# Side-chain replacements in an antibody Fv against a Comamonas ArsR family regulator

The target was an ArsR family transcriptional regulator from Comamonas, or possibly one domain of it. The site was a largely helical surface that mixed basic side chains with aromatic and aliphatic ones and extended into neighbouring loops.

Target sequence: MTDTEATRKNAKHLLYLMVNEELLRTGDGLDAESLGKVLERHGVGADAQQPTLDYACEQGWLRQGEGGELQITEAGFALD

Starting heavy and light variable domains: VH: EVQLVESGAEVKKPGSSVKVSCKASGYTFDDYPLHWVRQAPGQGLEWMGGIFPGPGYAYYAQKFQGRVTITADESTSTAYMELSSLRSEDTAVYYCARNIRRSHNGLAVWGQGTTVTVSS VL: QSALTQPASVSGSLGQSVTISCTGTSSDVGELKYVSWYQQHPGKAPNLMIYEDKLQSGVSNRFSGSKSGNTASLTISGLQAEDEADYYCSSSGRNSILVFGGGTKLTVL

Structure prediction before any mutation:
């Protein structure tokens, strides 16, 4: 994946979906497999899924929790 | 200042389609979901659907699935709602509205509304 | 018919308080997620008053929102003539991004 703009847009959309479809709040999370399914349902193919998760973590919107789930941070919930 | 400006009033015949535009200004269009809400005369607010303009992914209320198409044009910062197979019951004011935040669906900014009248 | 039930009308006298309820009646909205309240004067677009428990900028602190179980409440204290309007609640649902209540007409006596 070399399209950083597409990855950023997918990551922002993922956070929106976590908050508004999965009804998750700060501190809530899903494992990477479940997040990949959310992305797949919304047109993000397998090759773009891990880069999207990595980007969200780099931005501080998600962080890795105990048990390997990715959790929404305060920044991810507000989408600062 | 953040503004949403909708296209003008429409008078339509049953069986036709209408496409309402919503021009956004004063913010980064791609960053905020935008929604369509209608209100029939003397009735309440009804959510029709919305769009996350970056990916261009649209979401629809079940009642309107198959009849409504919501799109966005990033280059003009404009969202569109097209409702097909119009009936007299579709006579309403159609609003576009923007989220208060990028991820939160409180509708903080509203267009002025577009009146669509469906009559023979 | 909305999955969020509001009374059709409420009334109160100047200076008094009123409460408008909003009840989730289906599994889709029964837990009430991300509740918002809107005020609409005749001929105008709705105006967001409260998002969750947070009062919006420029809105009088006479307005407050609360939630208990599957019912959200908008309370307006110190009623003024300008408060006469229609009020709508909204919630996020499991199957719909947004759902609006049927609306409540507030009459100030």
């Amino acid at each position: 994946m070399t399209d950083t703009e597409a990855t950023r847009k997918n990551a922002k959309h993922l956070l929106y979906l976590m908050v508004n479809e999965e009804l998750l709040r700060t501190g809530d999370g899903l494992d990477a497999e479940s997040l990949g399914k959310v992305l797949e349902r919304h047109g993000v193919g397998a090759d773009a899924q891990q880069p999207t998760l990595d980007y969200a973590c780099e931005q501080g919107w998600l962080r890795q929790g105990e048990g390997g789930e990715l959790q929404i941070t305060e920044a991810g919930f507000a989408l600062d | 200042e953040v503004q949403l400006v909708e296209s003008g009033a429409e008078v339509k015949k049953p069986g036709s389609s209408v496409k309402v535009s919503c021009k956004a200004s004063g913010y980064t269009f791609d960053d905020y979901p935008l929604h369509w809400v209608r209100q029939a005369p003397g009735q309440g607010l009804e959510w029709m659907g919305g769009i996350f303009p970056g990916p261009g992914y649209a979401y629809y209320a079940q009642k309107f699935q198959g009849r409504v198409t919501i799109t966005a044009d990033e280059s003009t910062s404009t969202a569109y709602m097209e409702l097909s197979s119009l009936r007299s019951e579709d006579t309403a004011v159609y609003y576009c509205a923007r989220n208060i935040r990028r991820s939160h669906n409180g509708l903080a900014v509203w267009g002025q509304g577009t009146t669509v009248t469906v009559s023979s | 018919q909305s999955a969020l039930t509001q009374p059709a009308s409420v009334s109160g006298s100047l200076g008094q308080s009123v409460t408008i309820s909003c009840t989730g009646t289906s599994s889709d909205v029964g837990e009430l997620k991300y509740v918002s309240w809107y005020q609409q004067h005749p001929g105008k677009a709705p105006n967001l008053m409260i998002y969750e428990d947070k009062l919006q900028s420029g809105v009088s602190n006479r307005f407050s929102g609360s939630k208990s179980g599957n019912t959200a409440s908008l309370t307006i204290s110190g009623l003024q003539a300008e408060d006469e309007a229609d009020y709508y609640c909204s919630s996020s649902g499991r199957n719909s991004i947004l759902v609006f209540g049927g609306g409540t007409k507030l009459t100030v006596l």

All structures and binding outcomes described here were predicted by computation, and none was measured. Residues are numbered sequentially along each chain, without an antibody numbering scheme. Each round was built on the best design so far, called the parent, and compared with it.

## Round 1: heavy Tyr57Phe/Tyr59Ile

Two CDR-H2 tyrosines were replaced together. Heavy Tyr57 had rested against target His13 and His42, while heavy Tyr59 had hydrogen-bonded to target His13 and touched Tyr16, Leu17 and His42.

The variant scored far below the parent. It gave no reliable bound structure, so its new contacts were unknown. Losing two hydroxyls and a ring may have undermined the fit around the target histidines, but neither replacement could be blamed individually.

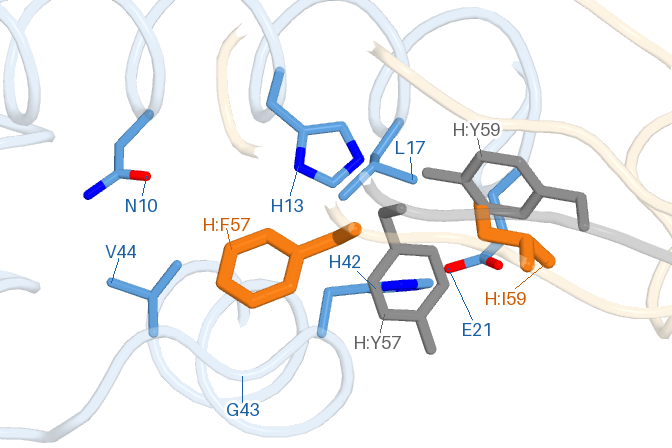
Heavy Tyr57Phe/Tyr59Ile is shown with old side chains in gray, new ones in orange and target residues, including His13, Leu17 and His42, in blue. In every panel, a dashed line is a polar contact in that particular model; the text counts only contacts that most of the models share.

## Round 2: heavy Phe52Thr

Threonine replaced heavy Phe52, a CDR-H2 residue whose ring had lain across target Lys12, His13 and Tyr16.

Predicted affinity was far lower, and the complex could not be modelled with confidence. A short, polar threonine probably could not cover the stretch of helix that the ring had spanned.

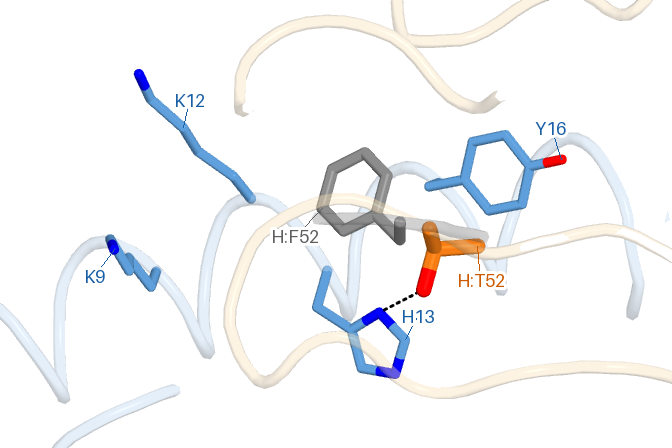
Heavy Phe52Thr is shown beside target Lys9, Lys12, His13 and Tyr16.

## Round 3: heavy Asp30Gln

Heavy Asp30 in CDR-H1 had formed a salt bridge with target Lys9. It was changed to the longer, neutral glutamine.

The result was about level with the parent, which was kept. Gln30 made no lasting contact with the target. The bridge seemed dispensable, perhaps because heavy Glu74 in the framework also paired with that lysine.

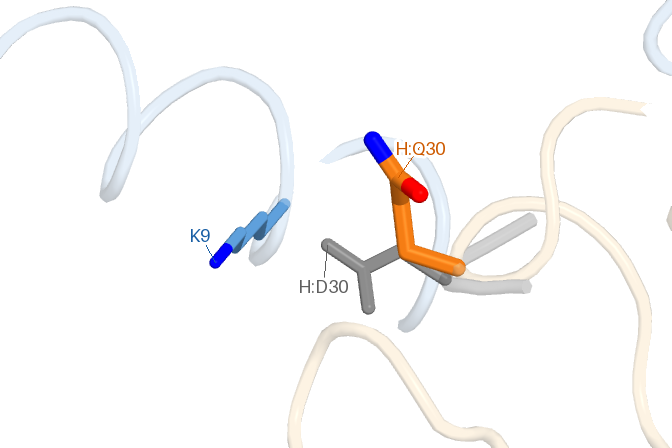
Heavy Asp30Gln is shown with target Lys9.

## Round 4: heavy Tyr57Leu

This replacement put a branched aliphatic side chain where the ring of heavy Tyr57 had met target His13 and His42.

The design scored far below the parent, with no dependable binding geometry. Hydrophobicity alone was apparently insufficient here, and a flat ring may fit against two histidines better than leucine can.

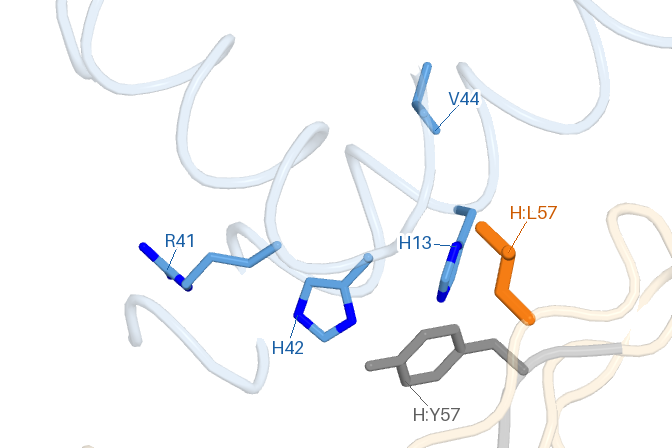
Heavy Tyr57Leu appears with target His13, Arg41, His42 and Val44.

## Round 5: heavy Tyr57Leu/light Lys33Met

The same leucine, in place of the tyrosine facing the target histidines, was combined with a methionine in CDR-L1. There, light Lys33 had leaned on target Leu23.

Predicted affinity was lower than the parent's. The drop was smaller than with the leucine alone, so methionine may have compensated in part, but the binding mode was too uncertain to show how.

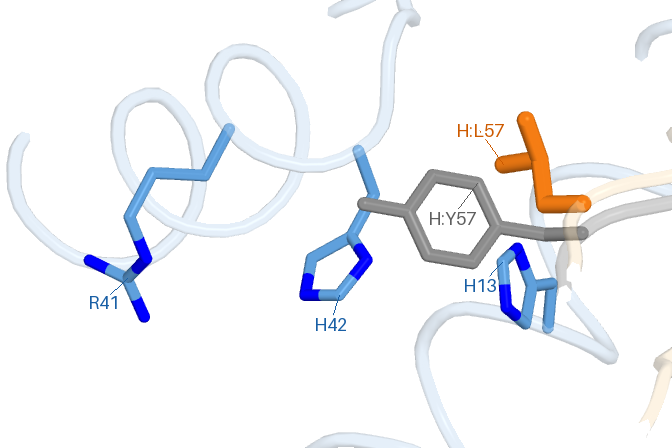
Heavy Tyr57Leu is drawn near target His13, Arg41 and His42.

## Round 6: heavy Pro33Trp/light Tyr34Lys

Tryptophan replaced heavy Pro33, which had touched target Tyr16 from CDR-H1. Lysine replaced light Tyr34 in CDR-L1, which had contacted target Val19, Leu23 and Phe77 and hydrogen-bonded to the backbone of Val19 and Leu24.

This pair scored far below the parent and yielded no trustworthy complex. Tryptophan may have been too bulky, or lysine may have brought a charge onto a nonpolar patch. The two effects could not be separated.

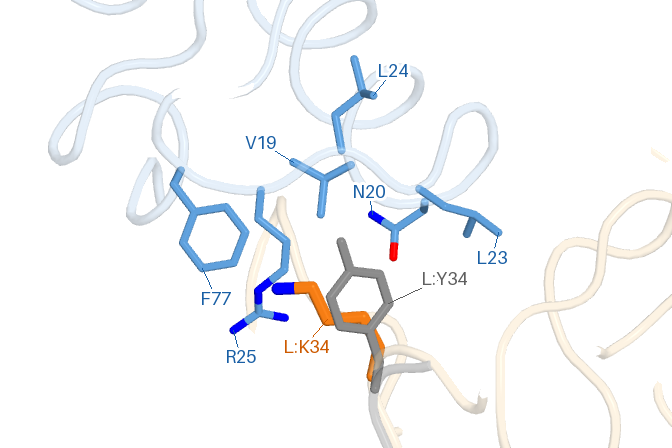
Light Tyr34Lys is shown among target Val19, Leu23, Leu24, Arg25 and Phe77.

## Round 7: heavy Asp30Asn/Gly54Glu

These replacements removed an acid from CDR-H1 and added one to CDR-H2. Heavy Asp30 had been paired with target Lys9, which heavy Gly54 had only grazed.

The variant scored below the parent, and its placement on the target was uncertain. Since losing the Asp30 charge had been tolerated in round 3, suspicion fell on replacing the glycine, a residue that permits unusual loop conformations. Neither change was tested alone, however.

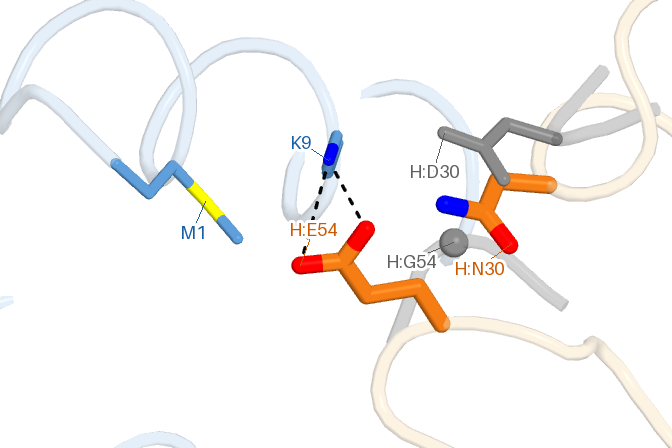
Heavy Asp30Asn/Gly54Glu is shown with target Met1 and Lys9.

## Round 8: heavy Tyr57Gln

Glutamine, polar and flexible, took the place of heavy Tyr57 against target His13 and His42.

Predicted affinity came out lower, and no convincing bound arrangement emerged. With both leucine and glutamine falling short, the simplest inference was that this position preferred tyrosine's broad ring.

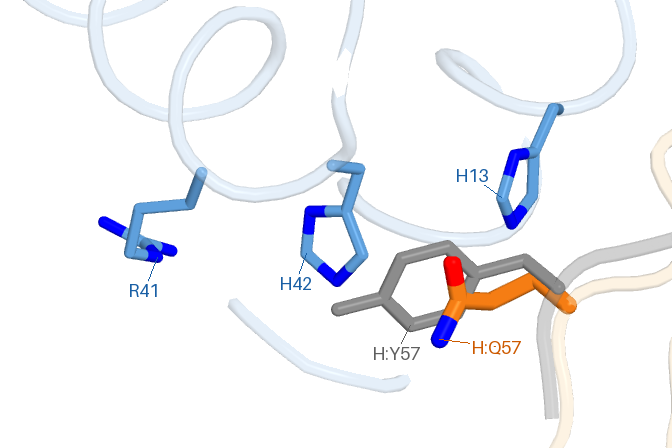
Heavy Tyr57Gln appears beside target His13, Arg41 and His42.

## Round 9: light Tyr34Phe

This replacement removed the hydroxyl through which light Tyr34 had bonded to the backbone of target Val19 and Leu24. It preserved the ring that had touched target Val19, Leu23 and Phe77.

The variant scored above the parent and became the new parent. Phe34 kept those ring contacts and also reached target Arg25. The hydroxyl's bonds were gone, as was one from the heavy Arg102 side chain to the backbone of target Leu79. Packing may have mattered more than these bonds, since polar groups must shed water to form them, but the contacts did not clearly explain the gain.

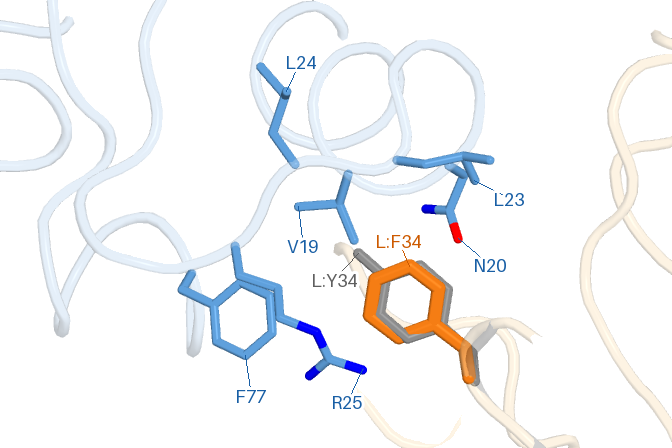
Light Tyr34Phe is shown with target Val19, Leu23, Leu24, Arg25 and Phe77.

## Round 10: heavy Arg102Phe

Phenylalanine replaced heavy Arg102 in CDR-H3. The arginine had held its positive charge near that of target Lys12, lain against target Leu79 and Asp80, and shared a main-chain hydrogen bond with Leu79.

Predicted affinity was lower, so the parent stayed. Phe102 touched target Lys12, Tyr16 and Leu79 but lost the main-chain bond and the Asp80 contact. Heavy Ser103 also lost its bond to the backbone of target Phe77. The rigid ring may have shifted the loop enough to outweigh any relief from charge repulsion.

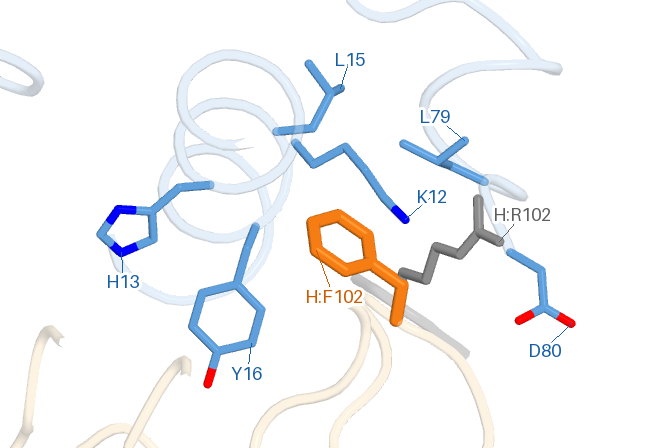
Heavy Arg102Phe is drawn with target Lys12, Tyr16, Leu79 and Asp80.

## Round 11: heavy Arg102Ile

The same arginine, close to target Lys12 and in contact with Leu79 and Asp80, was changed to the beta-branched isoleucine.

Predicted affinity was higher, and the replacement was carried forward alongside light Phe34. Ile102 fitted against target Lys12, Leu79 and Asp80 while preserving the main-chain bond to Leu79. Heavy Tyr32 gained contact with target Asp80, and heavy Ser103 switched its hydrogen bond from the backbone of target Phe77 to that of Tyr16.

Isoleucine probably removed the repulsion while leaving the loop anchored, which phenylalanine had not managed. Both variants lost the bond to target Phe77, so that loss could not explain their difference.

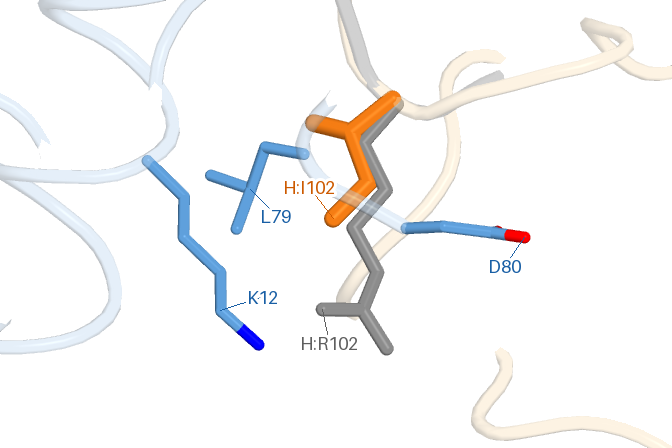
Heavy Arg102Ile is drawn with target Lys12, Leu79 and Asp80.

## Round 12: light Phe34Tyr

The hydroxyl was restored to light Phe34, whose ring had been touching target Val19, Leu23, Arg25 and Phe77.

Predicted affinity was essentially unchanged, and the parent kept phenylalanine. Tyr34 regained its bonds to the backbone of target Val19 and Leu24 but gave up packing with Leu23 and Arg25, possibly an even trade. The advantage of phenylalanine in round 9 thus seemed to depend on the rest of the design.

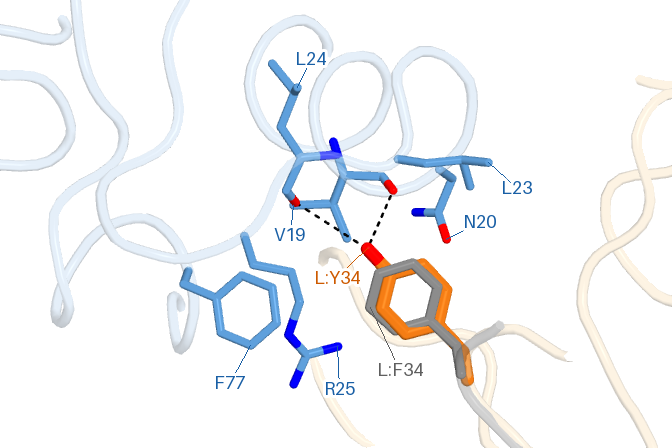
Light Phe34Tyr appears among target Val19, Leu23, Leu24, Arg25 and Phe77.

## Round 13: heavy Ser103Val/light Phe34Tyr

Valine replaced heavy Ser103 in CDR-H3, which had bonded to the backbone of target Tyr16, touched Val19 and used its own backbone to bond to Asn20. Tyrosine again replaced light Phe34 against target Val19, Leu23, Arg25 and Phe77.

The pair scored above the parent, and both replacements were carried forward. Val103 nestled against target Leu15, Tyr16, Val19 and Leu79 and kept the bond to Asn20. Light Tyr34 made its hydrogen bonds without surrendering any ring contacts, while heavy Tyr32 lost its packing against target Asp80.

Because the tyrosine alone had made little difference on the same parent, valine was the likely source of the gain. Its methyl groups presumably suited this nonpolar hollow better than a serine hydroxyl.

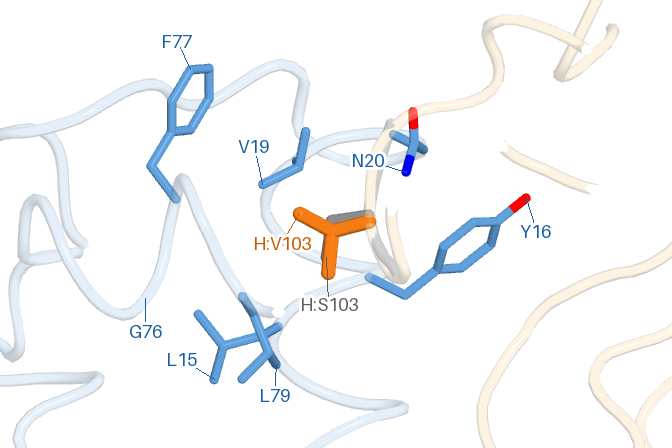
Heavy Ser103Val is shown with target Leu15, Tyr16, Val19, Asn20 and Leu79.

## Round 14: light Ser92Asn

Light Ser92 in CDR-L3, which had only brushed target Asn20 and Leu23, was changed to asparagine.

The variant scored about the same as the parent and was not retained. Asn92 formed a hydrogen bond to target Asn20, which may only have repaid the cost of taking the amide out of water.

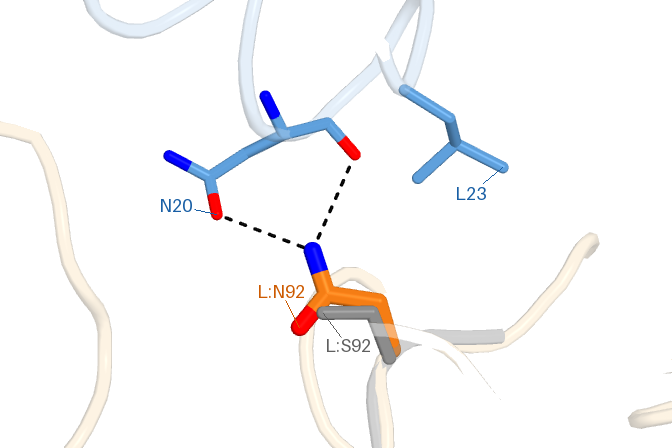
Light Ser92Asn appears beside target Asn20 and Leu23.

## Round 15: heavy Gly54Leu/light Glu52Thr

Leucine replaced heavy Gly54, which had made marginal contact with target Lys9. Threonine replaced light Glu52, the CDR-L2 salt-bridge partner of target Arg25.

Predicted affinity was far lower. Heavy Leu54 touched target Met1 and Lys9, and that lysine lost its bridges to heavy Asp30 and Glu74, pairing with heavy Asp31 instead. Light Thr52 made no persistent contact, and target Arg25 now lay near the like charge of light Lys33. Heavy Tyr59 gained contact with target His42. Disrupted charge pairing in either region could have caused the drop.

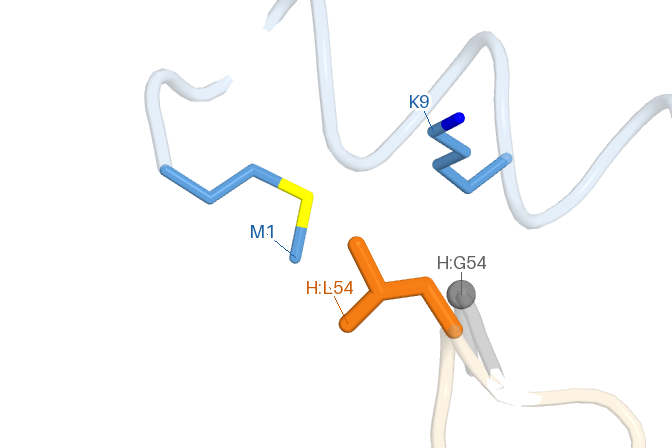
Heavy Gly54Leu is shown with target Met1 and Lys9.

## Round 16: light Lys33Val

Valine was substituted for light Lys33, which had rested on target Leu23.

The design scored roughly level with the parent, which was kept. Val33 still touched target Leu23, while light Tyr34 lost contact with target Phe77. The Leu23 contact apparently did not require lysine's charge or length.

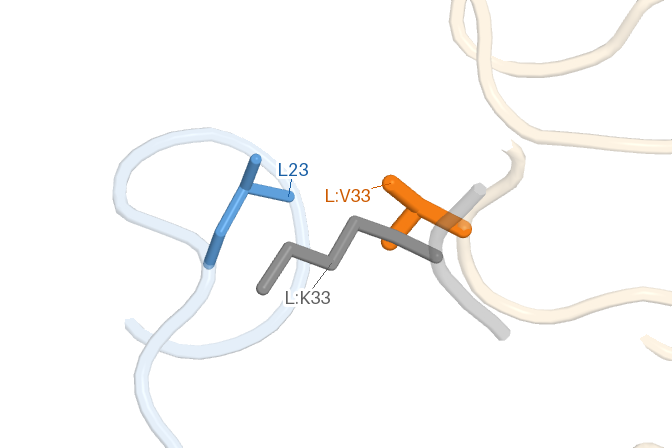
Light Lys33Val is drawn next to target Leu23.

## The best design: heavy Arg102Ile/Ser103Val

The round 13 design was the best overall and scored far above the start. With light position 34 back to tyrosine, it differed from the start only by heavy Arg102Ile/Ser103Val, and its interface was predicted with confidence.

Final sequences: VH: EVQLVESGAEVKKPGSSVKVSCKASGYTFDDYPLHWVRQAPGQGLEWMGGIFPGPGYAYYAQKFQGRVTITADESTSTAYMELSSLRSEDTAVYYCARNIRIVHNGLAVWGQGTTVTVSS VL: QSALTQPASVSGSLGQSVTISCTGTSSDVGELKYVSWYQQHPGKAPNLMIYEDKLQSGVSNRFSGSKSGNTASLTISGLQAEDEADYYCSSSGRNSILVFGGGTKLTVL

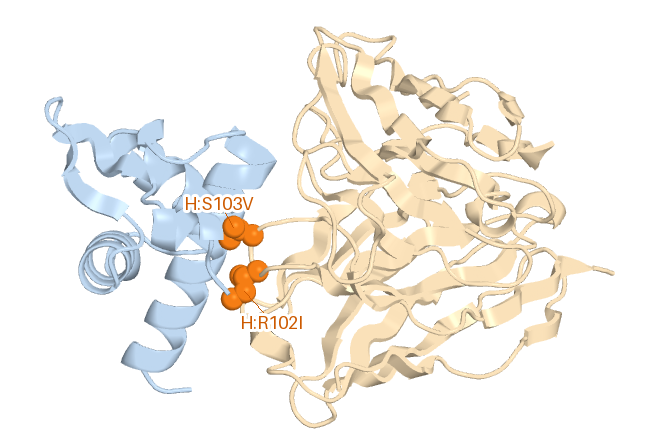
The whole final complex is shown with the target in pale blue, the binder in pale orange and heavy Arg102Ile/Ser103Val as orange spheres.

## What this target wanted from a binder

The predictions favored compact, branched hydrophobic residues in CDR-H3: isoleucine at heavy 102, beside target Lys12 and Leu79, and valine at heavy 103, against target Leu15, Tyr16 and Val19. They also favored keeping aromatic heavy Phe52 and Tyr57 around target His13. Heavy Tyr59 shared that surface, although it was never changed alone.

Light position 34 accepted either tyrosine or phenylalanine against target Val19, Leu23 and Phe77. Acidic heavy Asp30, Asp31 and Glu74 and light Glu52 complemented target Arg8, Lys9, Lys12 and Arg25. There was some freedom at heavy 30, light 33 and light 92, each of which tolerated a replacement.

The changes to avoid, according to the predictions, were removing the ring at heavy 52 or 57 and choosing arginine or phenylalanine over isoleucine at heavy 102. Paired replacements gave less certain warnings against enlarging heavy Pro33 or Gly54, placing lysine at light 34, or removing the acid at light 52.